# Reshaping a nanobody against a glutaredoxin domain protein

The target is a glutaredoxin domain-containing protein from Microbacterium.

Target sequence: MSVVTVWTKPGCGPCAAVKTALTAAKVPFVERDLSAPDAAEDLKRFQRRGLASTPITEYSVKAVPGLLPSEIGEVIDLWRSDHHVEQT

Starting nanobody, numbered sequentially rather than by an antibody scheme: QVQLQESGGGLVQTGGSLRLSCKASGRIISIIFSAWSRQAPGKQREFVASILWSDGSTYYSGSVKGRFTVSRDNAKETVYLQMNDLKPEDSAVYYCAALILYEDGGSPEYGHYWGRGTQVTVSS

Here is the predicted structure of the unmutated complex.
């Protein structure tokens, strides 16, 4: 996959913090509802990895749960390394 | 670079209170969001609380909701964790982490950082 996905649920307050962090880091992302019927297989694949709660931030082989800045930062770093995003 | 430094840990009796601080230092443009996590011996690190710096929105794990309050002071670039009604199961090393936009050579850069932790011990 070539874009970061933020997996959310309706009423997920913490999901807003992840979206704000990605926006501030200028990392494009899409939002997907993990409770939607068309996400049933995604929910199962995350559950097999022990990832049962939103938010989940995913890019390439890396998916991290929750609101730990260091883990979200690792996803951002991986995306930037693939896309050669330079500040100067 | 940016550094985070926790303080305020210690020994307290069940039912007591502590206030932890996490000060960010360096050439900071903005702190985007901060989180507290904790790790007790033999357990995995767990999320405790977070705060979005732009609007002050807060989020808590179920185990601490109603007892802990996270807040920030923009002028001091410090995040706090007020811990009330402490229980023995709250004993852990508490870690502060943040996503921060900082200045590097005149250009804004994004980074993620965490401190070395502060011990909280709640006796019965």
């Amino acid at each position: 996959m070539s874009v970061v996905t933020v997996w959310t649920k309706p009423g997920c307050g913490p999901c807003a913090a992840v979206k704000t962090a990605l926006t501030a880091a200028k990392v494009p992302f899409v939002e997907r509802d993990l409770s939607a019927p068309d996400a049933a297989e995604d929910l199962k694949r995350f559950q097999r990895r022990g990832l049962a709660s939103t938010p989940i931030t995913e890019y390439s082989v890396k998916a991290v749960p929750g609101l730990l800045p260091s883990e979200i930062g690792e996803v951002i770093d991986l995306w930037r390394s693939d896309h050669h995003v330079e500040q100067t | 670079q940016v550094q985070l430094q926790e303080s305020g840990g210690g020994l307290v009796q069940t039912g007591g209170s502590l206030r932890l601080s996490c000060k960010a230092s360096g050439r900071i443009i903005s702190i985007i969001f901060s989180a507290w996590s904790r790790q007790a011996p033999g357990k995995q690190r767990e999320f405790v609380a977070s705060i979005l710096w732009s609007d002050g929105s807060t989020y808590y794990s179920g185990s601490v909701k109603g007892r802990f309050t996270v807040s920030r002071d923009n002028a001091k670039e410090t995040v706090y964790l007020q811990m009330n009604d402490l229980k023995p199961e709250d004993s852990a090393v508490y870690y502060c982490a943040a996503l921060i936009l900082y200045e590097d050579g005149g250009s804004p850069e994004y980074g993620h950082y965490w401190g070395r932790g502060t011990q909280v011990t709640v006796s019965s």

Every structure and binding outcome here comes from computation, not from experiment.

## Trial 1

The binder takes three swaps: isoleucine 32 to threonine and phenylalanine 33 to leucine in CDR1, and alanine 98 to serine in CDR3. Ile32 rests on the target's Ala21 and Ala24, Phe33 on its Leu67 and Pro69, and Ala98 only grazes Pro69.

For this binder, the swaps are predicted to help binding greatly, and the variant becomes the working design. Thr32 keeps Ala21, Leu33 keeps Pro69, and Ser98 remains marginal. Elsewhere, binder Leu99 gains target Ile72, while binder Tyr110 reaches Ala24 and hydrogen-bonds through its backbone to Arg80. Smaller CDR1 side chains may let CDR3 settle closer, though no single swap can be credited.

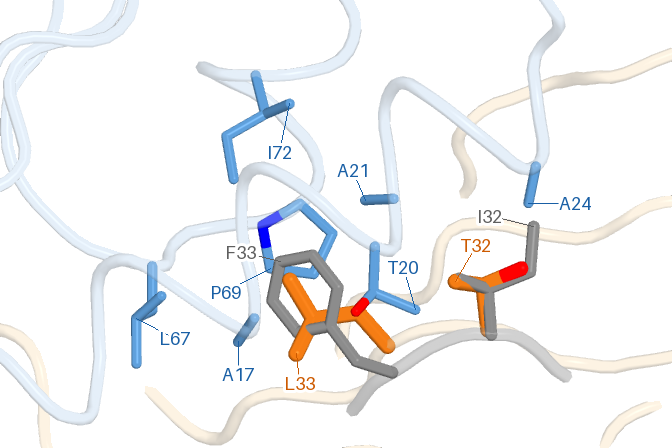
Phenylalanine 33 to leucine and isoleucine 32 to threonine near target Ala21, Ala24 and Pro69, with old side chains gray, new ones orange and target residues blue. Only one of the repeated predictions is pictured each time, with dashes for its possible hydrogen bonds; the description keeps to bonds found in a majority of the models.

## Trial 2

CDR3 changes tyrosine 110 to glutamine and tyrosine 113 to serine. Tyr110 lies against target Ala24 and Ala25 and bonds to Arg80, while Tyr113 has no lasting contact.

If the binder takes on these swaps, its engagement with the target is expected to be impaired, so they are dropped. Gln110 only brushes target Asp77 and Arg80. A polar amide is probably a poor cover for the two alanine methyl groups.

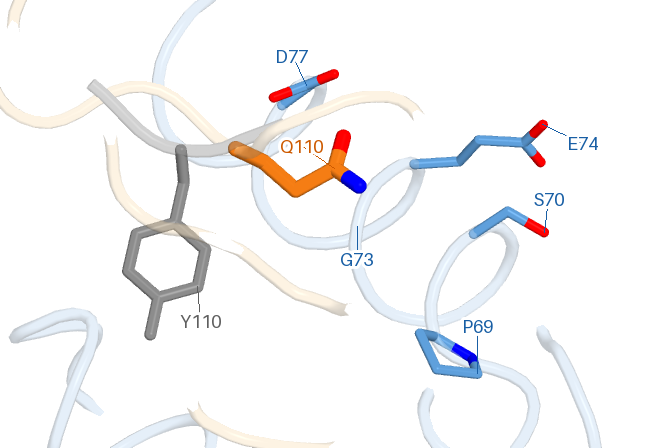
Tyrosine 110 to glutamine, with the old binder overlaid on the new pose and target Gly73, Glu74 and Asp77 drawn.

## Trial 3

The swaps are leucine 33 to glutamate in CDR1 and leucine 52 to glutamate in CDR2. Leu33 touches target Pro69, and Leu52 sits on the target's helical Ala17 and Thr20.

The variant's predicted grip is far looser than before, and the working design stands. No reliable bound arrangement emerges. A likely reason is the cost of stripping water from two carboxylates against a largely nonpolar surface.

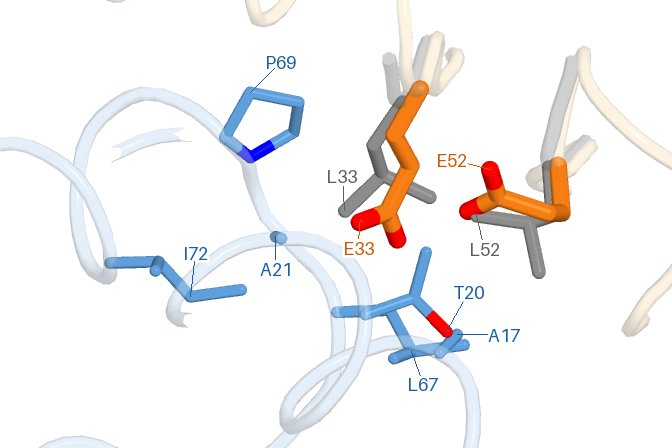
Leucines 33 and 52 to glutamate, overlaid on the earlier pose near target Ala17, Thr20 and Pro69.

## Trial 4

This trial changes leucine 52 to phenylalanine and, in CDR3, leucine 99 to tyrosine. Leu52 contacts target Ala17 and Thr20, while Leu99 lies against Pro69 and Ile72.

In the modelled complex, this change sharply reduces affinity, and both leucines stay. The variant cannot be placed with confidence. Aromatic rings may be too bulky for spaces that suit leucine, although either swap could be responsible.

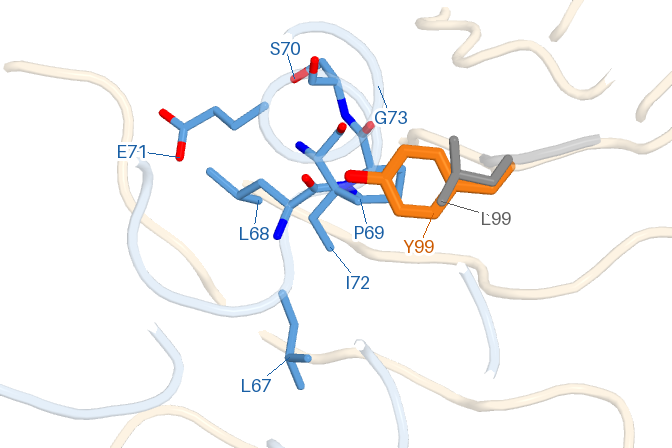
Leucine 99 to tyrosine, overlaid on the earlier pose near target Pro69, Ile72 and Gly73.

## Trial 5

CDR3 changes serine 98 to alanine and histidine 112 to phenylalanine. Ser98 skims target Pro69, while His112 rests on Ser70 and Gly73 and hydrogen-bonds to Asp77.

If tested, this pair is predicted to come out far behind the working design, and it is set aside. Its position on the target is uncertain. Phenylalanine cannot supply histidine's hydrogen bond to Asp77, a plausible cause, but losing the serine may also matter.

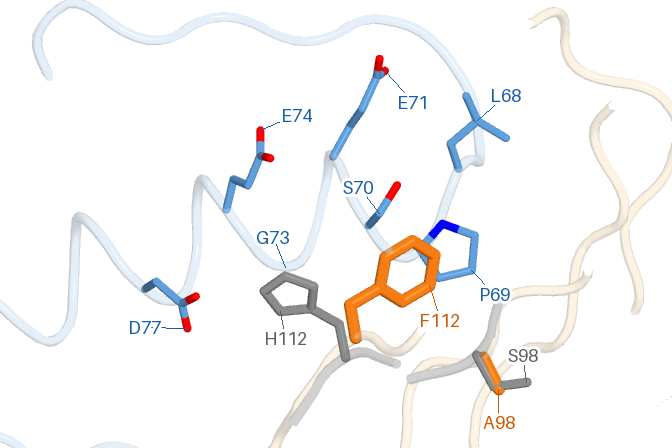
Histidine 112 to phenylalanine and serine 98 to alanine, overlaid on the earlier pose near target Pro69, Gly73 and Asp77.

## Trial 6

The swaps are alanine 97 to serine and tyrosine 113 to valine, both in CDR3. Ala97 touches target Pro69, and Tyr113 has no consistent partner.

For this binder, the pair is computed to be roughly binding-neutral, and it is not carried forward. Ser97 still meets Pro69, Val113 remains unengaged, and binder Thr32 picks up target Ala24. Serine is close to alanine in size, and position 113 appears to contribute little directly.

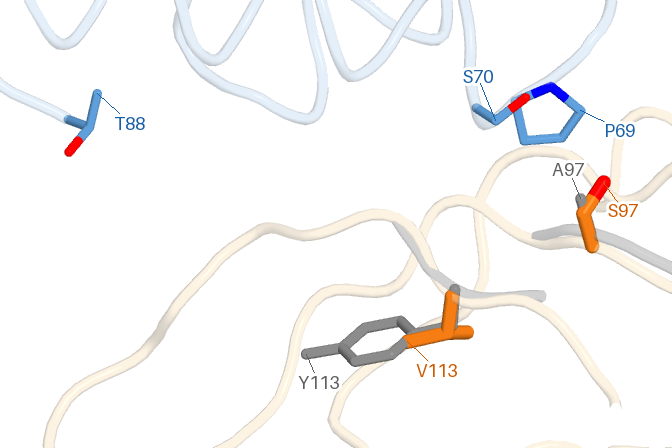
Alanine 97 to serine and tyrosine 113 to valine, with target Pro69, Ser70 and Thr88.

## Trial 7

CDR3 takes alanine 97 to methionine, glutamate 109 to threonine and tyrosine 110 to aspartate. Ala97 meets target Pro69, Glu109 has no stable contact, and Tyr110 engages Ala24, Ala25 and Arg80.

With these swaps, predicted engagement is severely impaired, so none is kept. No dependable pose is available to explain why. Aspartate might seem a partner for Arg80, but it offers little to the alanines, and methionine may crowd Pro69.

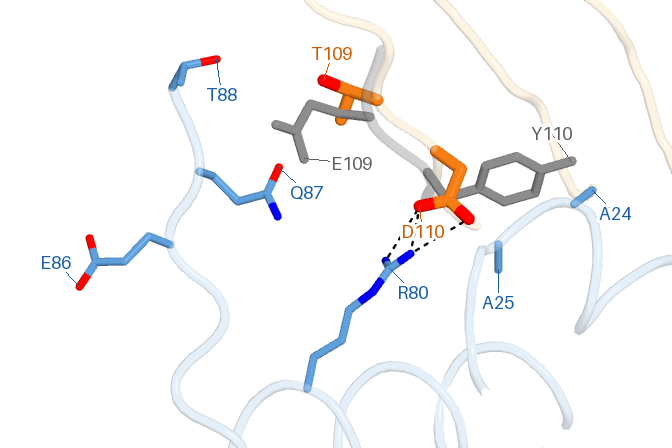
Tyrosine 110 to aspartate and glutamate 109 to threonine, with target Ala24, Ala25 and Arg80.

## Trial 8

This trial combines threonine 32 to isoleucine, serine 98 to alanine and histidine 112 to phenylalanine. Thr32 touches target Ala21, Ser98 grazes Pro69, and His112 contacts Ser70, Gly73 and Asp77.

The variant's modelled grip is much looser than before, and the working design is unchanged. As in trial 5, the binder finds no convincing placement, so restoring Ile32 does not rescue the other two swaps. The lost bond to Asp77 remains a suspect.

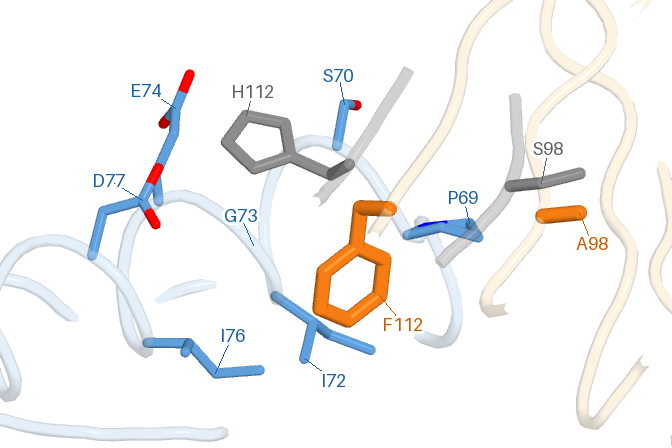
Histidine 112 to phenylalanine and serine 98 to alanine, with target Ser70, Gly73 and Asp77.

## Trial 9

The swaps are glutamate 109 to glycine and tyrosine 110 to glycine. Of these CDR3 neighbours, only Tyr110 holds the target steadily, at Ala24, Ala25 and Arg80.

For the complex, this is predicted to be a strongly affinity-reducing change, and it is discarded. Gly110 keeps the backbone bond to Arg80 but loses the packing, and binder Thr32 shifts from target Ala21 to Ala24. The backbone bond alone seems insufficient, and adjacent glycines may also make the loop too flexible.

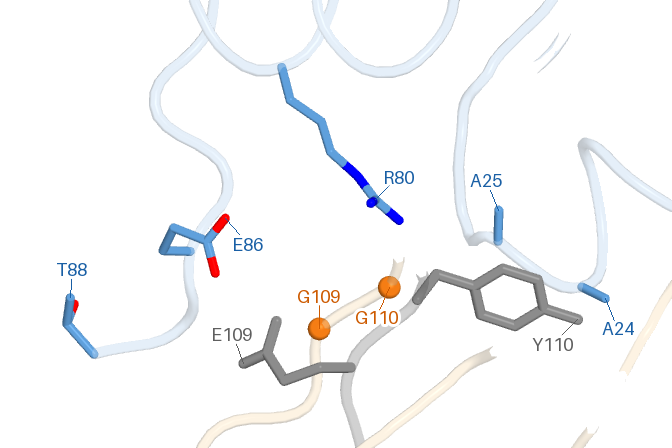
Tyrosine 110 and glutamate 109 to glycine, with target Ala24, Ala25 and Arg80.

## Trial 10

Here alanine 35 to isoleucine, in CDR1, accompanies glutamate 109 to glycine. Ala35 sits against target Pro69, while Glu109 has no regular partner.

If tested, the variant is expected to fall far behind the working design, which stays. Its binding geometry is unresolved. Branched isoleucine may not fit where a methyl group meets Pro69, but Gly109, shared with trial 9, could also be responsible.

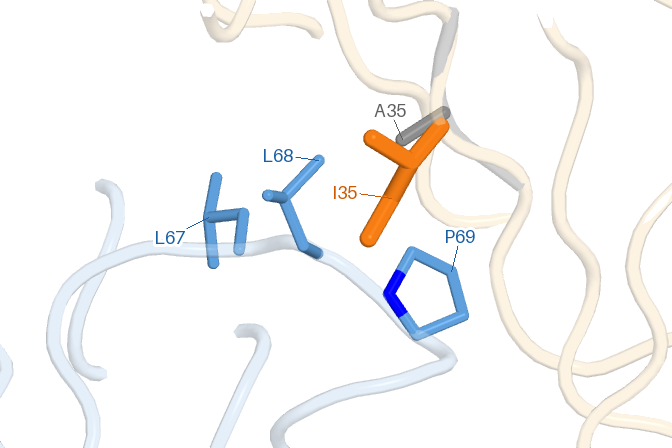
Alanine 35 to isoleucine, overlaid on the earlier pose near target Leu67, Leu68 and Pro69.

## Trial 11

The binder changes serine 50 to arginine in CDR2 and leucine 99 to phenylalanine in CDR3. Ser50 touches target Leu67, and Leu99 contacts Pro69 and Ile72.

For this binder, the pair is predicted to hinder binding greatly, and neither swap is retained. No trustworthy pose results. Long, charged arginine probably suits Leu67 poorly, and a ring at position 99 may cause crowding, as suspected in trial 4.

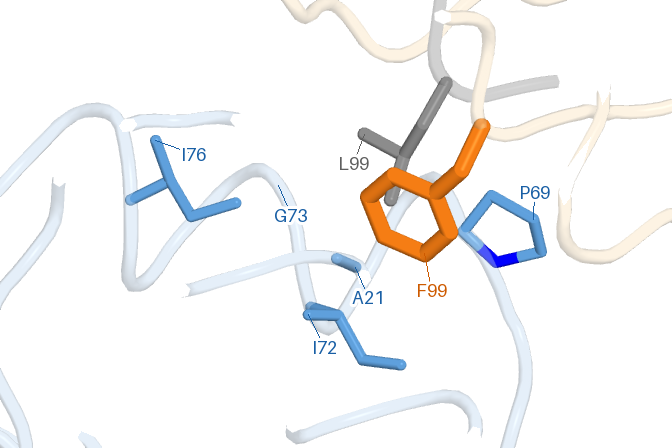
Leucine 99 to phenylalanine, with target Pro69, Ile72 and Ile76.

## Trial 12

The swaps are serine 50 to alanine and alanine 97 to glutamate. Ser50 lies against target Leu67, and Ala97 against Pro69.

If the binder takes on both, its predicted engagement is enhanced, and this becomes the working design. Ala50 keeps Leu67. Glu97 lies along target Leu68 and Pro69 and hydrogen-bonds to both the backbone and side chain of Ser70. That serine sits near the start of a helix, where exposed backbone NH groups often welcome a carboxylate. This plausibly explains the gain, though nonpolar Ala50 may contribute.

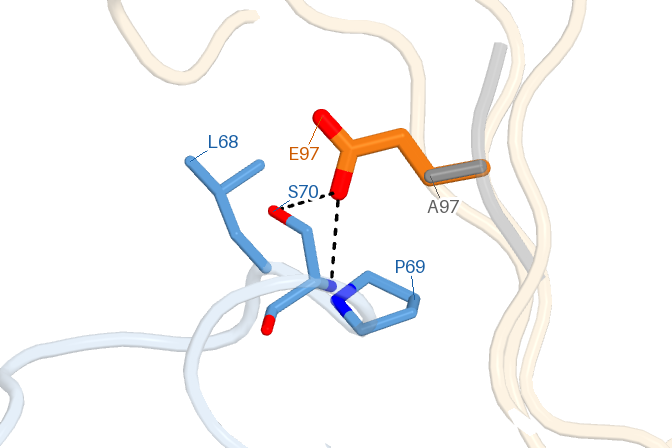
Alanine 97 to glutamate, with target Leu68, Pro69 and Ser70.

## Trial 13

CDR3 takes glutamate 97 to proline, leucine 99 to proline and tyrosine 110 to asparagine. Glu97 holds target Leu68 through Ser70, and Leu99 touches Pro69 and Ile72. Tyr110 now covers Ala24, Ala25 and Ile76, with hydrogen bonds to Arg80 and the Ala21 backbone.

The variant's computed grip is far looser than before, so it is dropped. It has no well-defined pose. Proline cannot reproduce the bonds to Ser70, two prolines may distort the backbone, and asparagine offers little nonpolar surface.

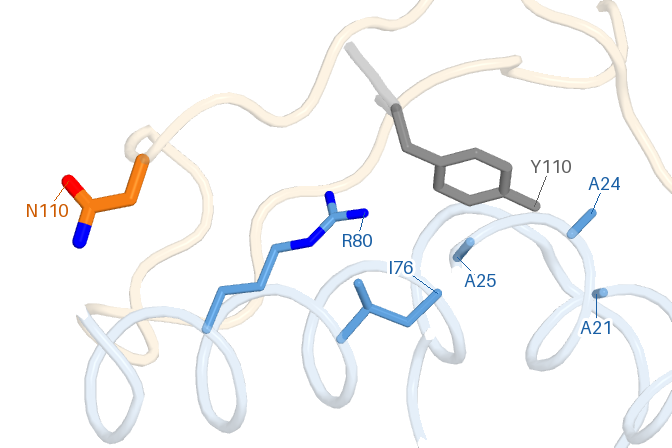
Tyrosine 110 to asparagine, overlaid on the earlier pose near target Ala25, Ile76 and Arg80.

## Trial 14

This trial changes leucine 33 to tryptophan and leucine 99 to methionine. Both leucines touch target Pro69, and Leu99 also reaches Ile72.

In the modelled complex, affinity falls steeply, and the leucines remain. Trp33 spreads over target Ala17, Val18, Ala21, Leu67 and Pro69 and bonds to the Leu67 backbone. However, Met99 misses Ile72, and binder Thr32, Ala35 and Phe47 lose target Ala21, Pro69 and Leu67, respectively. The large ring may win its own contacts by propping its neighbours away.

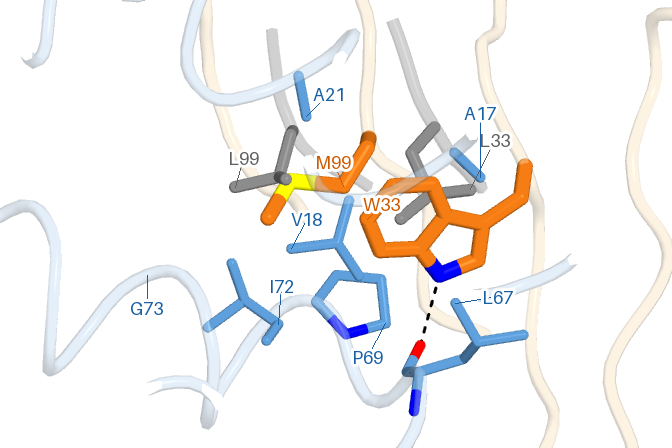
Leucine 33 to tryptophan and leucine 99 to methionine, with target Ala17, Leu67, Pro69 and Ile72.

## Trial 15

The swaps are leucine 33 to phenylalanine and, in CDR2, leucine 52 to arginine and serine 54 to valine. Leu33 meets target Pro69, Leu52 covers Ala17 and Thr20, and Ser54 brushes Thr20.

If tested, this variant is predicted to trail the working design badly, and it is not kept. Phe33 adds Ala17 and Leu67, but binder Thr32 loses Ala21. Arg52 trades its packing for a hydrogen bond to Thr20, and Val54 has no lasting contact. Crowding at position 33 and lost nonpolar cover at 52 could both contribute.

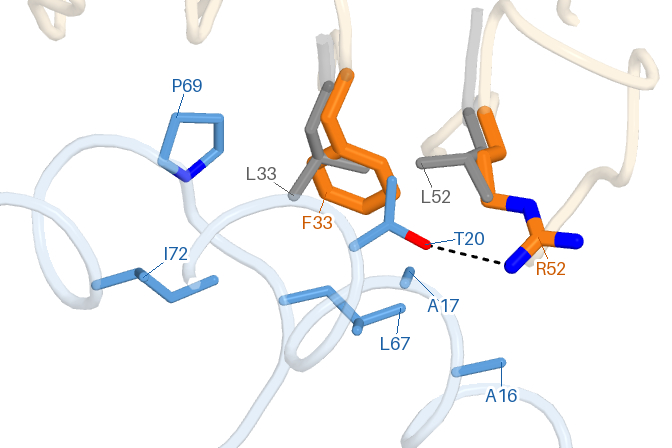
Leucine 33 to phenylalanine and leucine 52 to arginine, with target Ala17, Thr20 and Pro69.

## Trial 16

The binder changes leucine 33 to isoleucine and tyrosine 110 to histidine. Leu33 rests on target Pro69, while Tyr110 engages Ala21, Ala24, Ala25, Ile76 and Arg80.

For this binder, the swaps are expected to hinder binding, and the working design stands. Ile33 makes only glancing contacts. His110 keeps Ala24, Ala25 and Arg80 and bonds to the backbone of Ala24 instead of Ala21, but loses Ile76. Binder Leu99 moves from Pro69 to Ala21 and Ile76. Side-chain shape at 33 and nonpolar character at 110 may both matter.

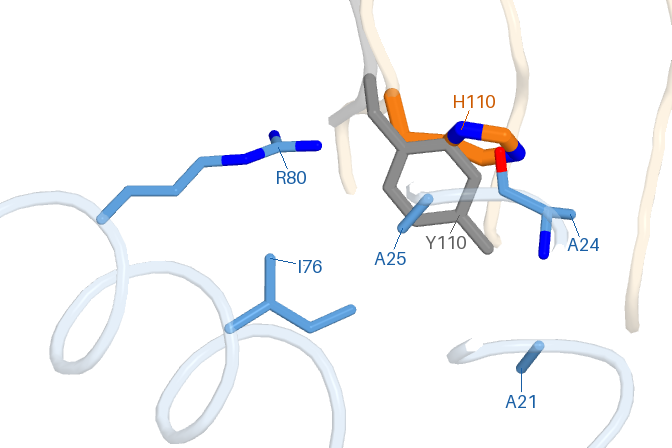
Tyrosine 110 to histidine, with target Ala24, Ala25, Ile76 and Arg80.

## Trial 17

The swaps are serine 30 to arginine in CDR1 and tyrosine 110 to valine. Ser30 has no stable partner, while Tyr110 covers target Ala24, Ala25 and Ile76 and bonds to Ala21 and Arg80.

With both swaps, engagement is predicted to be enhanced, and the variant becomes the working design. Arg30 lies against target Ala24 and bonds to its backbone. Val110 nestles among Ala25, Val27, Ile76 and Arg80, keeping the backbone bond to Arg80. Binder Thr32 gains Ala25, and Leu33 and Leu52 gain Ala21, although Leu99 loses Pro69. Compact valine may allow a closer fit while arginine adds an anchor, but their shares cannot be separated.

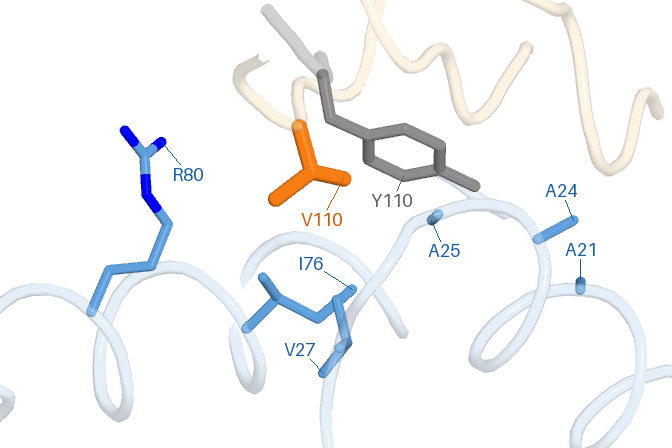
Tyrosine 110 to valine, with target Ala25, Val27, Ile76 and Arg80.

## What this target wants from a binder

The best design is that of trial 17, predicted to bind far better than the start and with a confidently modelled interface. It carries Thr32, Leu33 and Ser98 from trial 1, Ala50 and Glu97 from trial 12, and Arg30 and Val110 from trial 17.

Final sequence: QVQLQESGGGLVQTGGSLRLSCKASGRIIRITLSAWSRQAPGKQREFVAAILWSDGSTYYSGSVKGRFTVSRDNAKETVYLQMNDLKPEDSAVYYCESLILYEDGGSPEVGHYWGRGTQVTVSS

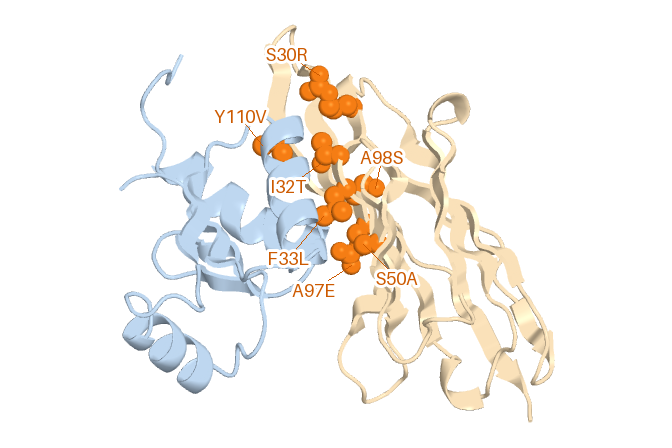
The whole final complex, with the target pale blue, the binder pale orange and side chains that differ from the start as orange spheres.

The predictions favor a nonpolar centre built from modest side chains. Binder Leu33 and Ala35 meet target Pro69, Ala50 meets Leu67, Leu52 covers Ala17, Thr20 and Ala21, and Leu99 reaches Ile76. Two binder aromatics, never varied, also contribute contacts: Phe47 on Leu67 and Leu68, and Tyr59 on Gly13, Pro14, Ala17 and Leu67. Near target Ala25, the favored residues are a small threonine at binder position 32 and a hydrophobic side chain such as valine at 110.

Other polar groups are favored where they have specific partners: binder Glu97 with target Ser70, His112 with Asp77, and Arg30 with the Ala24 backbone. Target Arg80 takes both a backbone hydrogen bond from Val110 and a salt bridge from Glu109.

The predictions disfavor variants with aromatic bulk at binder positions 33, 52 or 99, charge at 33, 50 or 52, isoleucine at 33 or 35, phenylalanine at 112, strongly polar residues at 110, or the prolines and glycines tried in CDR3. Because every swap comes with others, these preferences are inferences from combinations.